Mutating an antibody Fv against a streptococcal chorismate mutase domain

The target is a chorismate mutase domain-containing protein from Streptococcus.

Target sequence: MGLETIRQDINAVDRQLIALLEKRMVLVDQVAAYKQIHDVPVLDQEREAEVLRSVSQQIRHKAFEPAILELFKTIMAVSRRYQTEQIAVGSNDDEAY

Starting heavy chain (HC) and light chain (LC), each numbered sequentially: VH: EVKLQESGPSLVKPSQTLSLTCSVTGDSISSDTWSWIRQFPGNRLEYMGFVFEDGSTSYNPSLKSRISITRDTSKNQYYLDLNSVTTEDTAVYYCANLRRFYWGQGTTVTVSS VL: DIELTQSPATLSVTPGNSVSISCRASQSLYSEFHLTRLFWYQQKSHESPRLLIKYASKLASGIPSRFSGSGSGTDFTLSINSVETEDLAVYFCQQYQNLQLTFGGGTKLEIK

Predicted structure:
Amino acid sequence: MGLETIRQDINAVDRQLIALLEKRMVLVDQVAAYKQIHDVPVLDQEREAEVLRSVSQQIRHKAFEPAILELFKTIMAVSRRYQTEQIAVGSNDDEAY
Amino acid sequence: EVKLQESGPSLVKPSQTLSLTCSVTGDSISSDTWSWIRQFPGNRLEYMGFVFEDGSTSYNPSLKSRISITRDTSKNQYYLDLNSVTTEDTAVYYCANLRRFYWGQGTTVTVSS
Amino acid sequence: DIELTQSPATLSVTPGNSVSISCRASQSLYSEFHLTRLFWYQQKSHESPRLLIKYASKLASGIPSRFSGSGSGTDFTLSINSVETEDLAVYFCQQYQNLQLTFGGGTKLEIK
């Protein structure tokens, strides 16, 4: 098994990962819109702890757990920053409708 | 009722740092996003930057090398520092919350020798 | 940067007549997932800007119904029906798309 073959396999996995991350960001954008309209804080510590517990439970290869949890922590941190930036301009006056 | 009030010097010499304070009453600055906006002679408005609820910032790229926005949540204040000013930085400076559309009354800063 | 171009720069009107102010964006402000972040402000002499219109077309709280907004994509319009003398002001559009915040150059409404 050569390094180039392994890299080609990683590239194929990365294409799927990119597609899933884009889908996830579409949903994050919808969450941001919801929070903007309903004046909900971006940070939800209880929800994020629940996400990490669910990730840990779903991991089959436990040797990867520290790495995968760190990735999800980063995904959530980037998602929070994105949401905060998206709702920085605009108001919840639309709740009245 | 949320009120924003700008304070600071009205005259700053070229090459110095312009430092302004925004005092916020009626809301906590730690739970929202706050901004600085300036208005030049001739009415042109320019966004300068945000400070977000987690304390991180975003700046207008045209100012990025010279601008710093900070806050002190215990005083419920946030600040503008603009380094190396020139006469082109003469403007009315507003603090604002653009999520709820609260604006301060503005403070005029003249950069002159 | 997304540039906003307002026209006209100055508009002179007799009270009771109607006017329209144009704001053109250099890139589309369309979003599949959120309302169009295009806003209109009124600024009277020696005052800070006052929000008139949110999300291109939604009247802000406390604003008279003679003000309205329309448009989508790159072309937006602020309309004032039956202009009153108190409407003497400079009017600005503002956008917030892709984390870029810009204002139009302003339109000065003068009363004849």

Every structure and binding change here comes from a computer prediction, and none has been observed in an experiment.

1. Round one pairs HC Arg99→Thr with LC Leu99→Ile, and the variant is predicted to bind far worse. HC Arg99, in CDR-H3, forms a salt bridge with target Asp39 and rests against Ile87 and Ala88, while LC Leu99, in CDR-L3, lies on target Glu85. The mutant cannot be placed reliably on the target. Threonine lacks arginine's reach and charge, which may be the problem, but either mutation could be responsible. The starting design stays as the baseline.

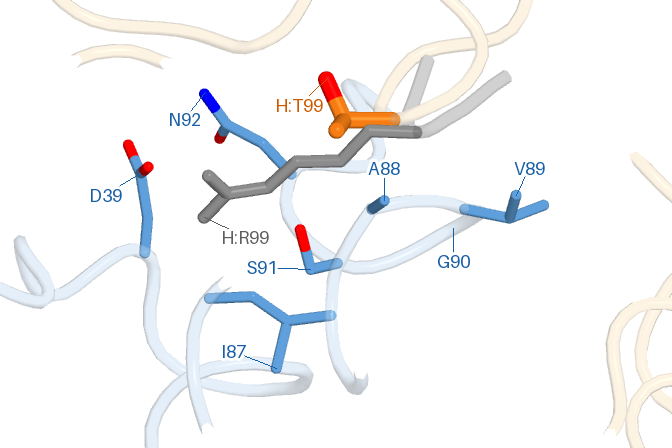
HC Arg99→Thr near target Asp39, Ile87 and Ala88, with the old side chain in gray, the new one in orange and target residues in blue. Here and below, any dashes link polar atoms that lie close in one sampled model; the text counts only contacts that most of the models share.

2. With LC Ser31→Arg, computed binding goes up. The serine, in CDR-L1, has no lasting contact with the target. Arginine reaches far enough to form a salt bridge with target Asp29 and hydrogen bond to Tyr82 and Gln86, which probably explains the gain. Nearby, LC His34 settles against Asp29, though LC Phe33 leaves target Val26 and LC Arg37 loses a hydrogen bond to Gln86. This becomes the baseline.

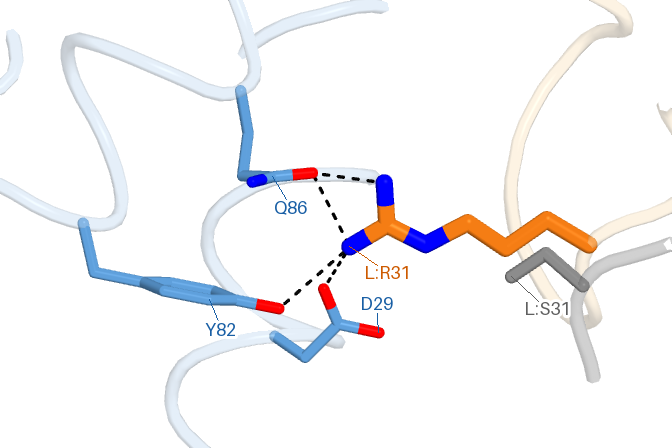
LC Ser31→Arg with target Asp29, Tyr82 and Gln86.

3. HC Glu53→Gln together with LC Tyr96→Ile is predicted to be very harmful, and no dependable complex emerges. HC Glu53, in CDR-H2, only grazes target Thr84. LC Tyr96, in CDR-L3, does much more, hydrogen bonding to the backbone of target Glu85 and covering Ala88 and Val89. Isoleucine has neither the hydroxyl nor the broad ring, so it is the likelier culprit, though it is not tested alone. Both are dropped.

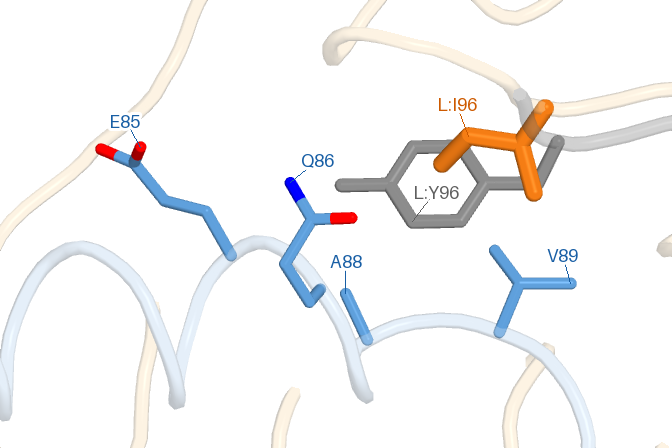
LC Tyr96→Ile with target Glu85, Ala88 and Val89.

4. HC Arg99→Trp sends computed binding sharply down. In the baseline, this arginine pairs with target Asp39 while its backbone hydrogen bonds to Ala88 and Ser91. The tryptophan variant has no trustworthy placement. A rigid, uncharged ring cannot replace the salt bridge and may also disturb those backbone bonds. As a lone mutation, it shows that this position is sensitive, and the arginine stays.

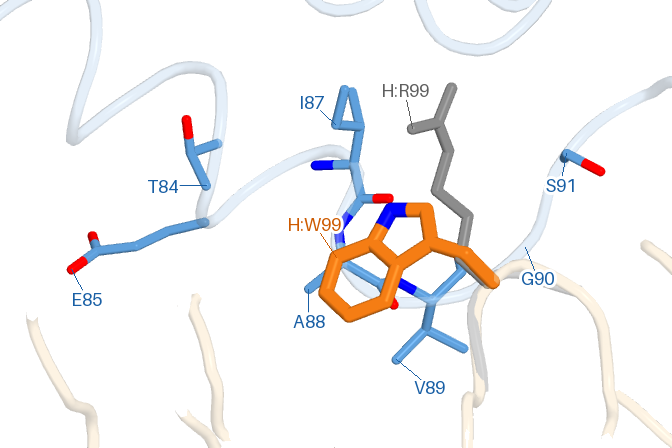
HC Arg99→Trp, laid onto the earlier design's pose, with target Ile87, Ala88 and Ser91.

5. HC Phe101→Tyr is predicted to be helpful. The CDR-H3 phenylalanine sits against Gly90 in the target's loop. Tyrosine keeps that contact, also touches Asp94 and hydrogen bonds to the backbone of Ser91. The added hydroxyl seems to suit a loop with exposed backbone polar groups. Around it, LC Lys54 shifts its hydrogen bond from the target's Ser91 backbone to that of Asn92, and LC Ser61 gains one to Asp94. The tyrosine joins the baseline.

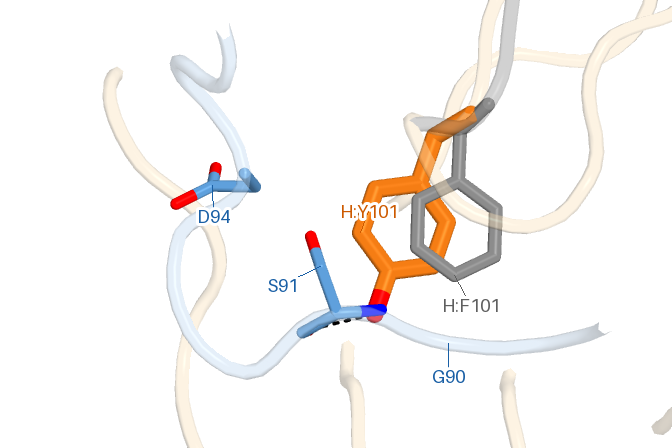
HC Phe101→Tyr with target Gly90, Ser91 and Asp94.

6. HC Ser58→Arg leaves computed binding about where it was. This CDR-H2 serine has no consistent partner. The arginine finds a salt bridge with target Glu85, but also brings its positive charge close to target Arg81. Attraction and repulsion may roughly cancel from this position, and the mutation is not kept.

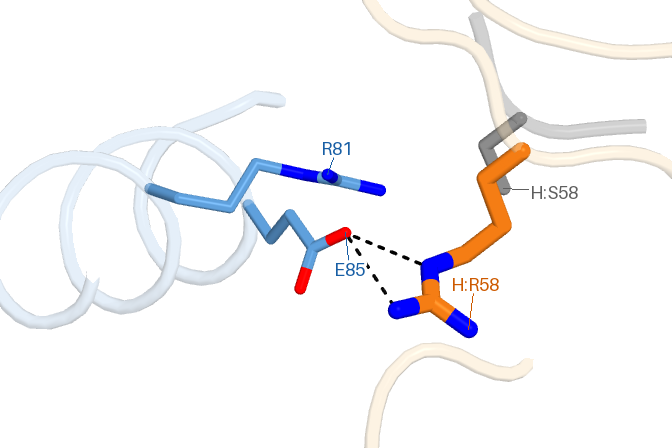
HC Ser58→Arg with target Arg81 and Glu85.

7. Combining HC Leu98→Tyr with LC Tyr55→Met gives a design predicted to bind much worse, with no credible arrangement of the complex. HC Leu98, in CDR-H3, nestles against target Val89 and makes a backbone-to-backbone hydrogen bond with Gly90. LC Tyr55, in CDR-L2, lies over Gly90 and Ser91 and hydrogen bonds to Gln36 and the Gly90 backbone. The incoming tyrosine may crowd Val89, and methionine gives up both ring and hydroxyl. Their effects cannot be separated, and the baseline stands.

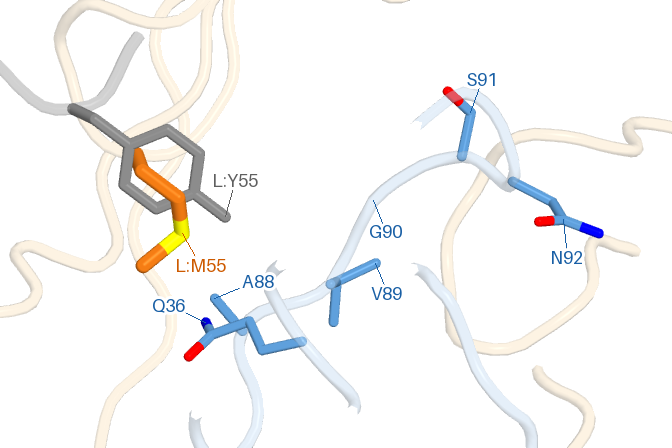
LC Tyr55→Met with target Gln36, Gly90 and Ser91.

8. The next round tries HC Leu98→Phe with LC Arg37→Leu, and computed binding drops steeply. Again the model cannot settle on a complex. LC Arg37, in CDR-L1, hydrogen bonds to target Gln36 and the backbone of Gln86, which a leucine side chain cannot do. Both aromatic replacements of HC Leu98 fare badly, suggesting limited room beside target Val89, but each comes with another potentially damaging mutation. Neither change is carried forward.

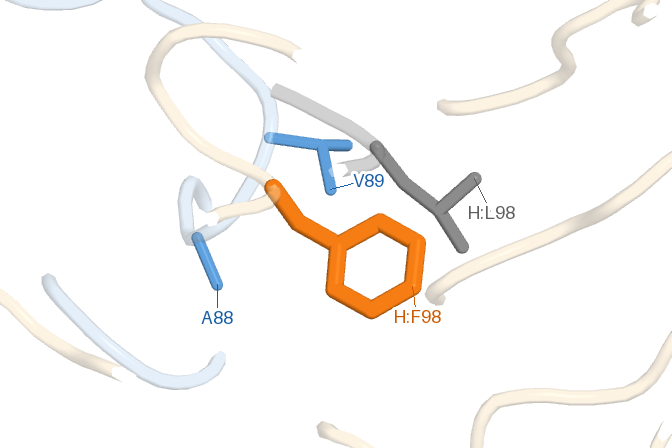
HC Leu98→Phe with target Ala88 and Val89.

9. LC Leu35→Lys is predicted to be harmless, with no real gain. This CDR-L1 position trades hydrophobic contact with target Ile37 for a hydrogen bond to Asn92. Elsewhere, HC Arg100 picks up a salt bridge with target Asp93, while LC Tyr55 loses its hydrogen bonds to Gln36 and Gly90. It looks like an even exchange, and the baseline keeps leucine.

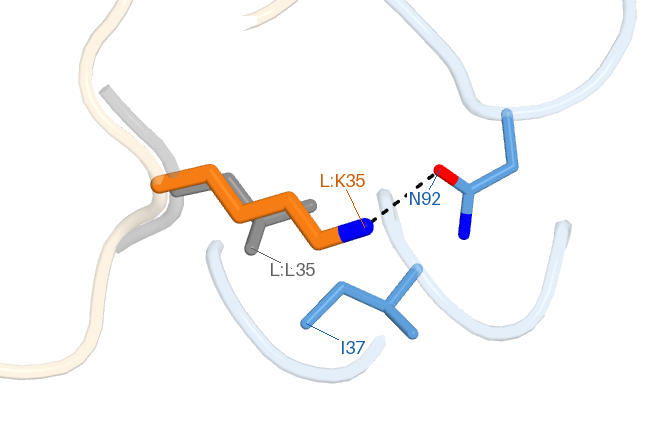
LC Leu35→Lys with target Ile37 and Asn92.

10. Computed binding hardly moves with HC Arg100→Leu. Both side chains merely brush target Ser91. Although it sits in CDR-H3 right beside the sensitive HC Arg99, this position apparently contributes little through its charge. The baseline is unchanged.

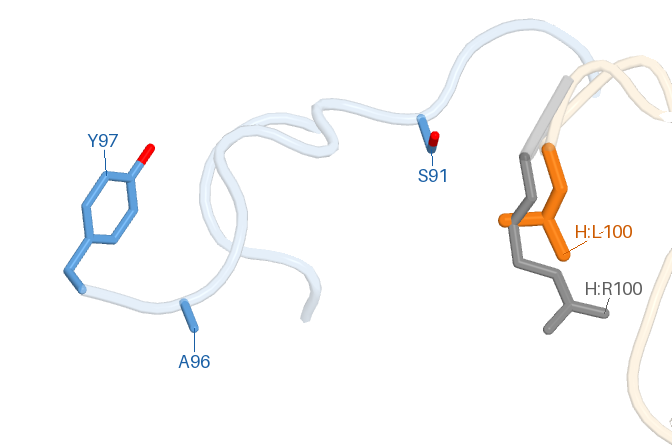
HC Arg100→Leu with target Ser91, Ala96 and Tyr97.

11. HC Thr57→Gln plus LC Arg31→Asn is predicted to bind about as well as the baseline. HC 57, in CDR-H2, hydrogen bonds to target Arg81 through its backbone, and that survives the swap. The shorter LC Asn31 gives up arginine's bonds to target Asp29, Tyr82 and Gln86, keeping only a faint touch on Asp29. After round two, you might expect a penalty. LC Phe33 now leans on target Val26 and Asp29, and HC Arg100 pairs with Asp93, which may compensate, but other packing is lost too, so the contacts do not fully explain the result. The pair is not adopted.

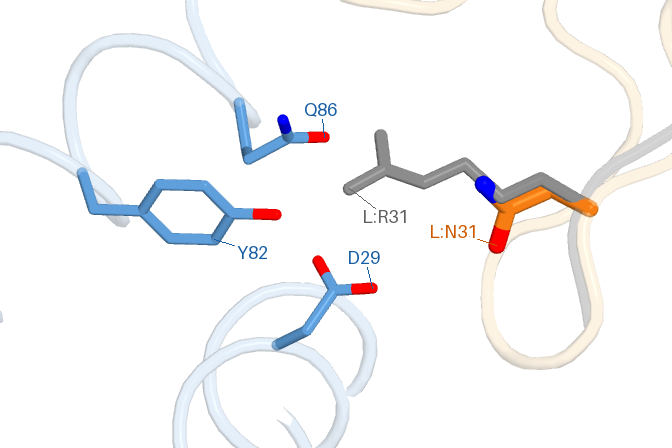
LC Arg31→Asn with target Asp29, Tyr82 and Gln86.

12. HC Arg100→Tyr with LC Gln94→Ala makes little difference to computed binding. The tyrosine lies against target Asp39 and Ser91 and hydrogen bonds to Asp39, more than the arginine manages. In CDR-L3, alanine loses the glutamine's marginal contact with target Val89. Meanwhile HC Phe50 and HC Arg99 both stop packing against target Ala88, so the new contacts may come at the expense of existing ones. The baseline stays.

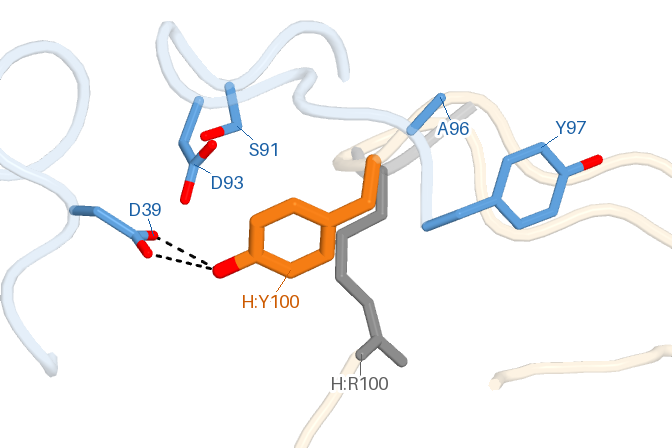
HC Arg100→Tyr with target Asp39, Ser91 and Asp93.

13. HC Thr33→Tyr is predicted to be harmful. The small CDR-H1 threonine touches target Ala88, whereas tyrosine spreads across Thr84, Ile87 and Ala88. That sounds like better packing, and HC Tyr102 also gains contact with target Tyr97, but LC Tyr96 loses its hold on Ala88. The larger ring may be disrupting a fit that already works. Threonine is retained.

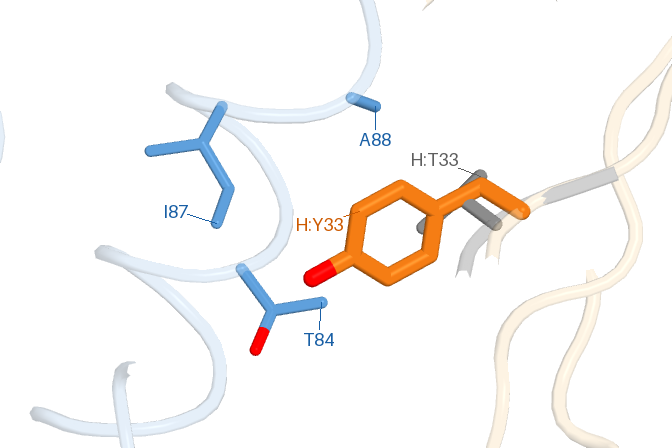
HC Thr33→Tyr with target Thr84, Ile87 and Ala88.

14. With LC Phe33→Tyr and LC His34→Tyr, the design is predicted to bind better. Both sit in CDR-L1, facing a target helix. LC 33 rests on target Gln30 before and after. LC His34 hydrogen bonds to Asp29 and contacts Ala33; tyrosine keeps these and adds a bond to the Asp29 backbone and contact with Ala32. The small alanines plausibly leave room for a ring to lie close to the helix. LC 34 shows the greater change, but the credit belongs to the pair. Both enter the baseline, despite lost hydrogen bonds from LC Arg31 to target Gln86 and LC Tyr55 to Gly90.

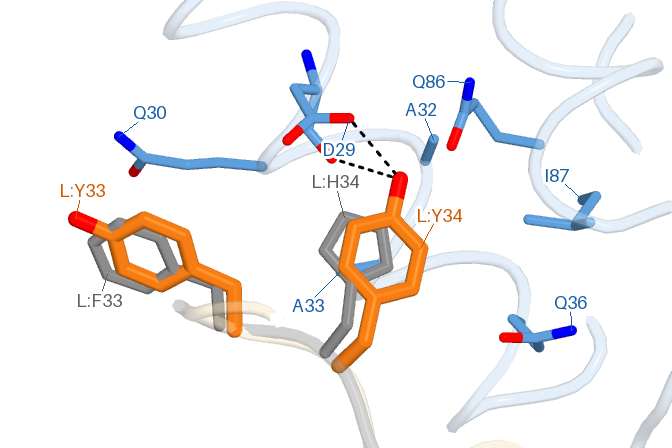
LC His34→Tyr and LC Phe33→Tyr with target Asp29, Gln30, Ala32 and Ala33.

15. Computed binding falls a long way with HC Phe50→Arg and HC Tyr102→Arg, and the complex can no longer be modelled with confidence. HC Phe50, in CDR-H2, lies against target Ala88, while HC Tyr102, in CDR-H3, only skims Glu95. The target's loop has acidic residues, but its Ala88–Val89 stretch is nonpolar. Burying a charge there is the likelier problem, although this round cannot isolate it. Both are discarded.

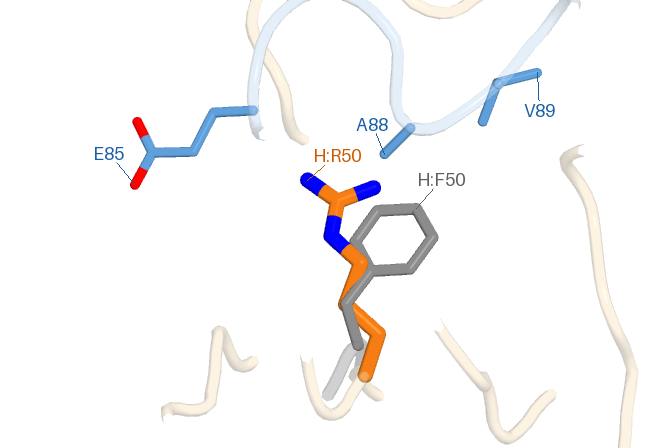
HC Phe50→Arg with target Glu85, Ala88 and Val89.

16. HC Ser56→Arg with LC Leu35→Pro raises computed binding. The CDR-H2 serine hydrogen bonds to target Arg81. Arginine instead lies along Arg81 and forms a salt bridge with Glu85. The like charges are close, as in round six, but here the side chains also pack together, which may offset the repulsion. Proline keeps leucine's contact with target Ile37, adds Gln36 and may stiffen CDR-L1. LC Arg31 regains its bond to target Gln86, while HC Arg99 loses a backbone bond to Ala88. Either mutation could drive the gain, and both go into the baseline.

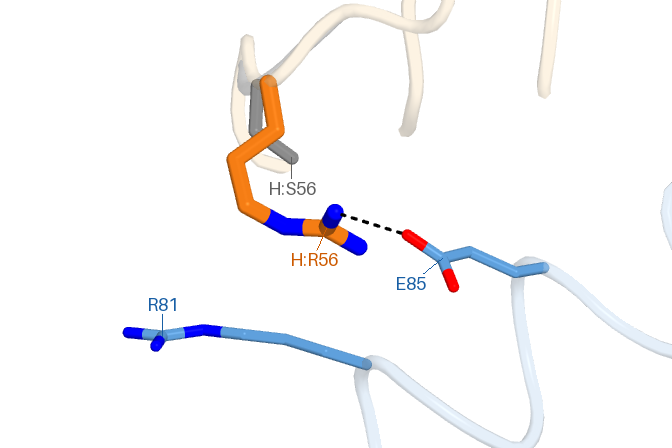
HC Ser56→Arg with target Arg81 and Glu85.

17. LC Tyr33→Thr is predicted to bind worse. Tyrosine, like the original phenylalanine, rests on target Gln30. Threonine loses that contact and makes only glancing ones with Ala33 and Ile37. Since it still has a hydroxyl, the ring's size and reach seem to be what matter. The tyrosine stays.

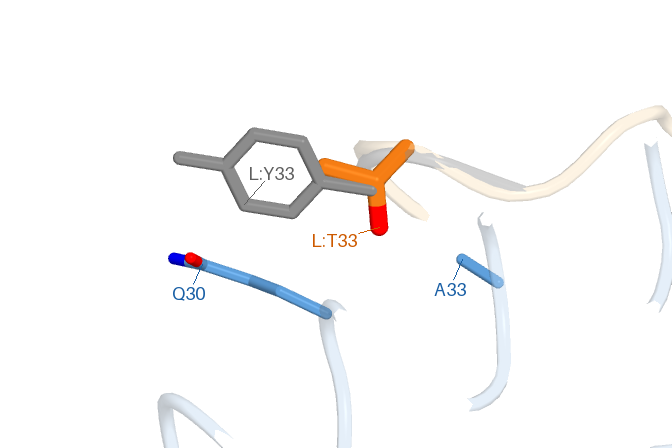
LC Tyr33→Thr with target Gln30 and Ala33.

The best design overall is the baseline from round sixteen. It carries HC Ser56→Arg and Phe101→Tyr, plus LC Ser31→Arg, Phe33→Tyr, His34→Tyr and Leu35→Pro. It is predicted to bind far better than the start, and its interface is modelled with confidence.

Its sequences: VH: EVKLQESGPSLVKPSQTLSLTCSVTGDSISSDTWSWIRQFPGNRLEYMGFVFEDGRTSYNPSLKSRISITRDTSKNQYYLDLNSVTTEDTAVYYCANLRRYYWGQGTTVTVSS VL: DIELTQSPATLSVTPGNSVSISCRASQSLYREYYPTRLFWYQQKSHESPRLLIKYASKLASGIPSRFSGSGSGTDFTLSINSVETEDLAVYFCQQYQNLQLTFGGGTKLEIK

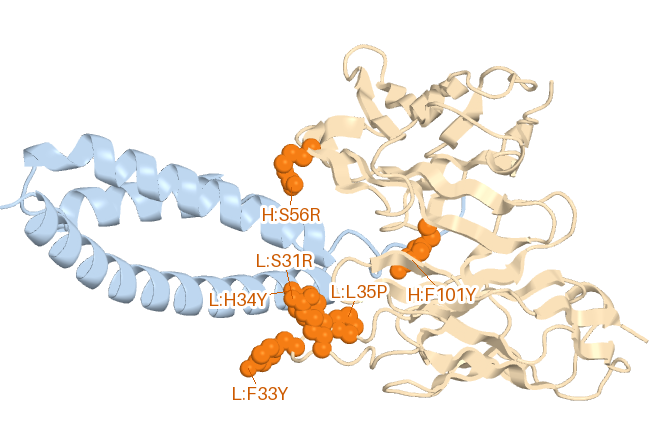
The whole final complex, with the target in pale blue, the binder in pale orange and side chains that differ from the start as orange spheres.

The predictions favor a close, largely nonpolar fit around target Ala88, Val89 and Gly90, supplied by HC Phe50, HC Leu98, LC Phe39 and LC Tyr96. Along the target's loop, they favor arginine at HC 99 and tyrosines at HC 101 and LC 55, all hydrogen bonding to Ser91, with LC Lys54 pairing with Asp94.

On the target's helices, they favor aromatic rings at LC 33 and 34 over Asp29 to Ala33, and a hydrogen bond donor at LC 37 for Gln36 and Gln86. Arginine suits LC 31, opposite target Asp29, though it is not indispensable. Arginine at HC 56, reaching target Glu85, is favored in combination with proline at LC 35, against target Ile37. HC 100 tolerates quite different side chains without gaining from them.

The clearest things to avoid are tryptophan at HC 99, a bulky ring at HC 33 and a small side chain at LC 33. Paired mutations also warn against charge at HC 50, aromatics at HC 98 and stripping the hydrogen bonding side chains from LC 37, 55 or 96. The predictions favor added contacts that leave the fit around target Ala88 and Val89 intact.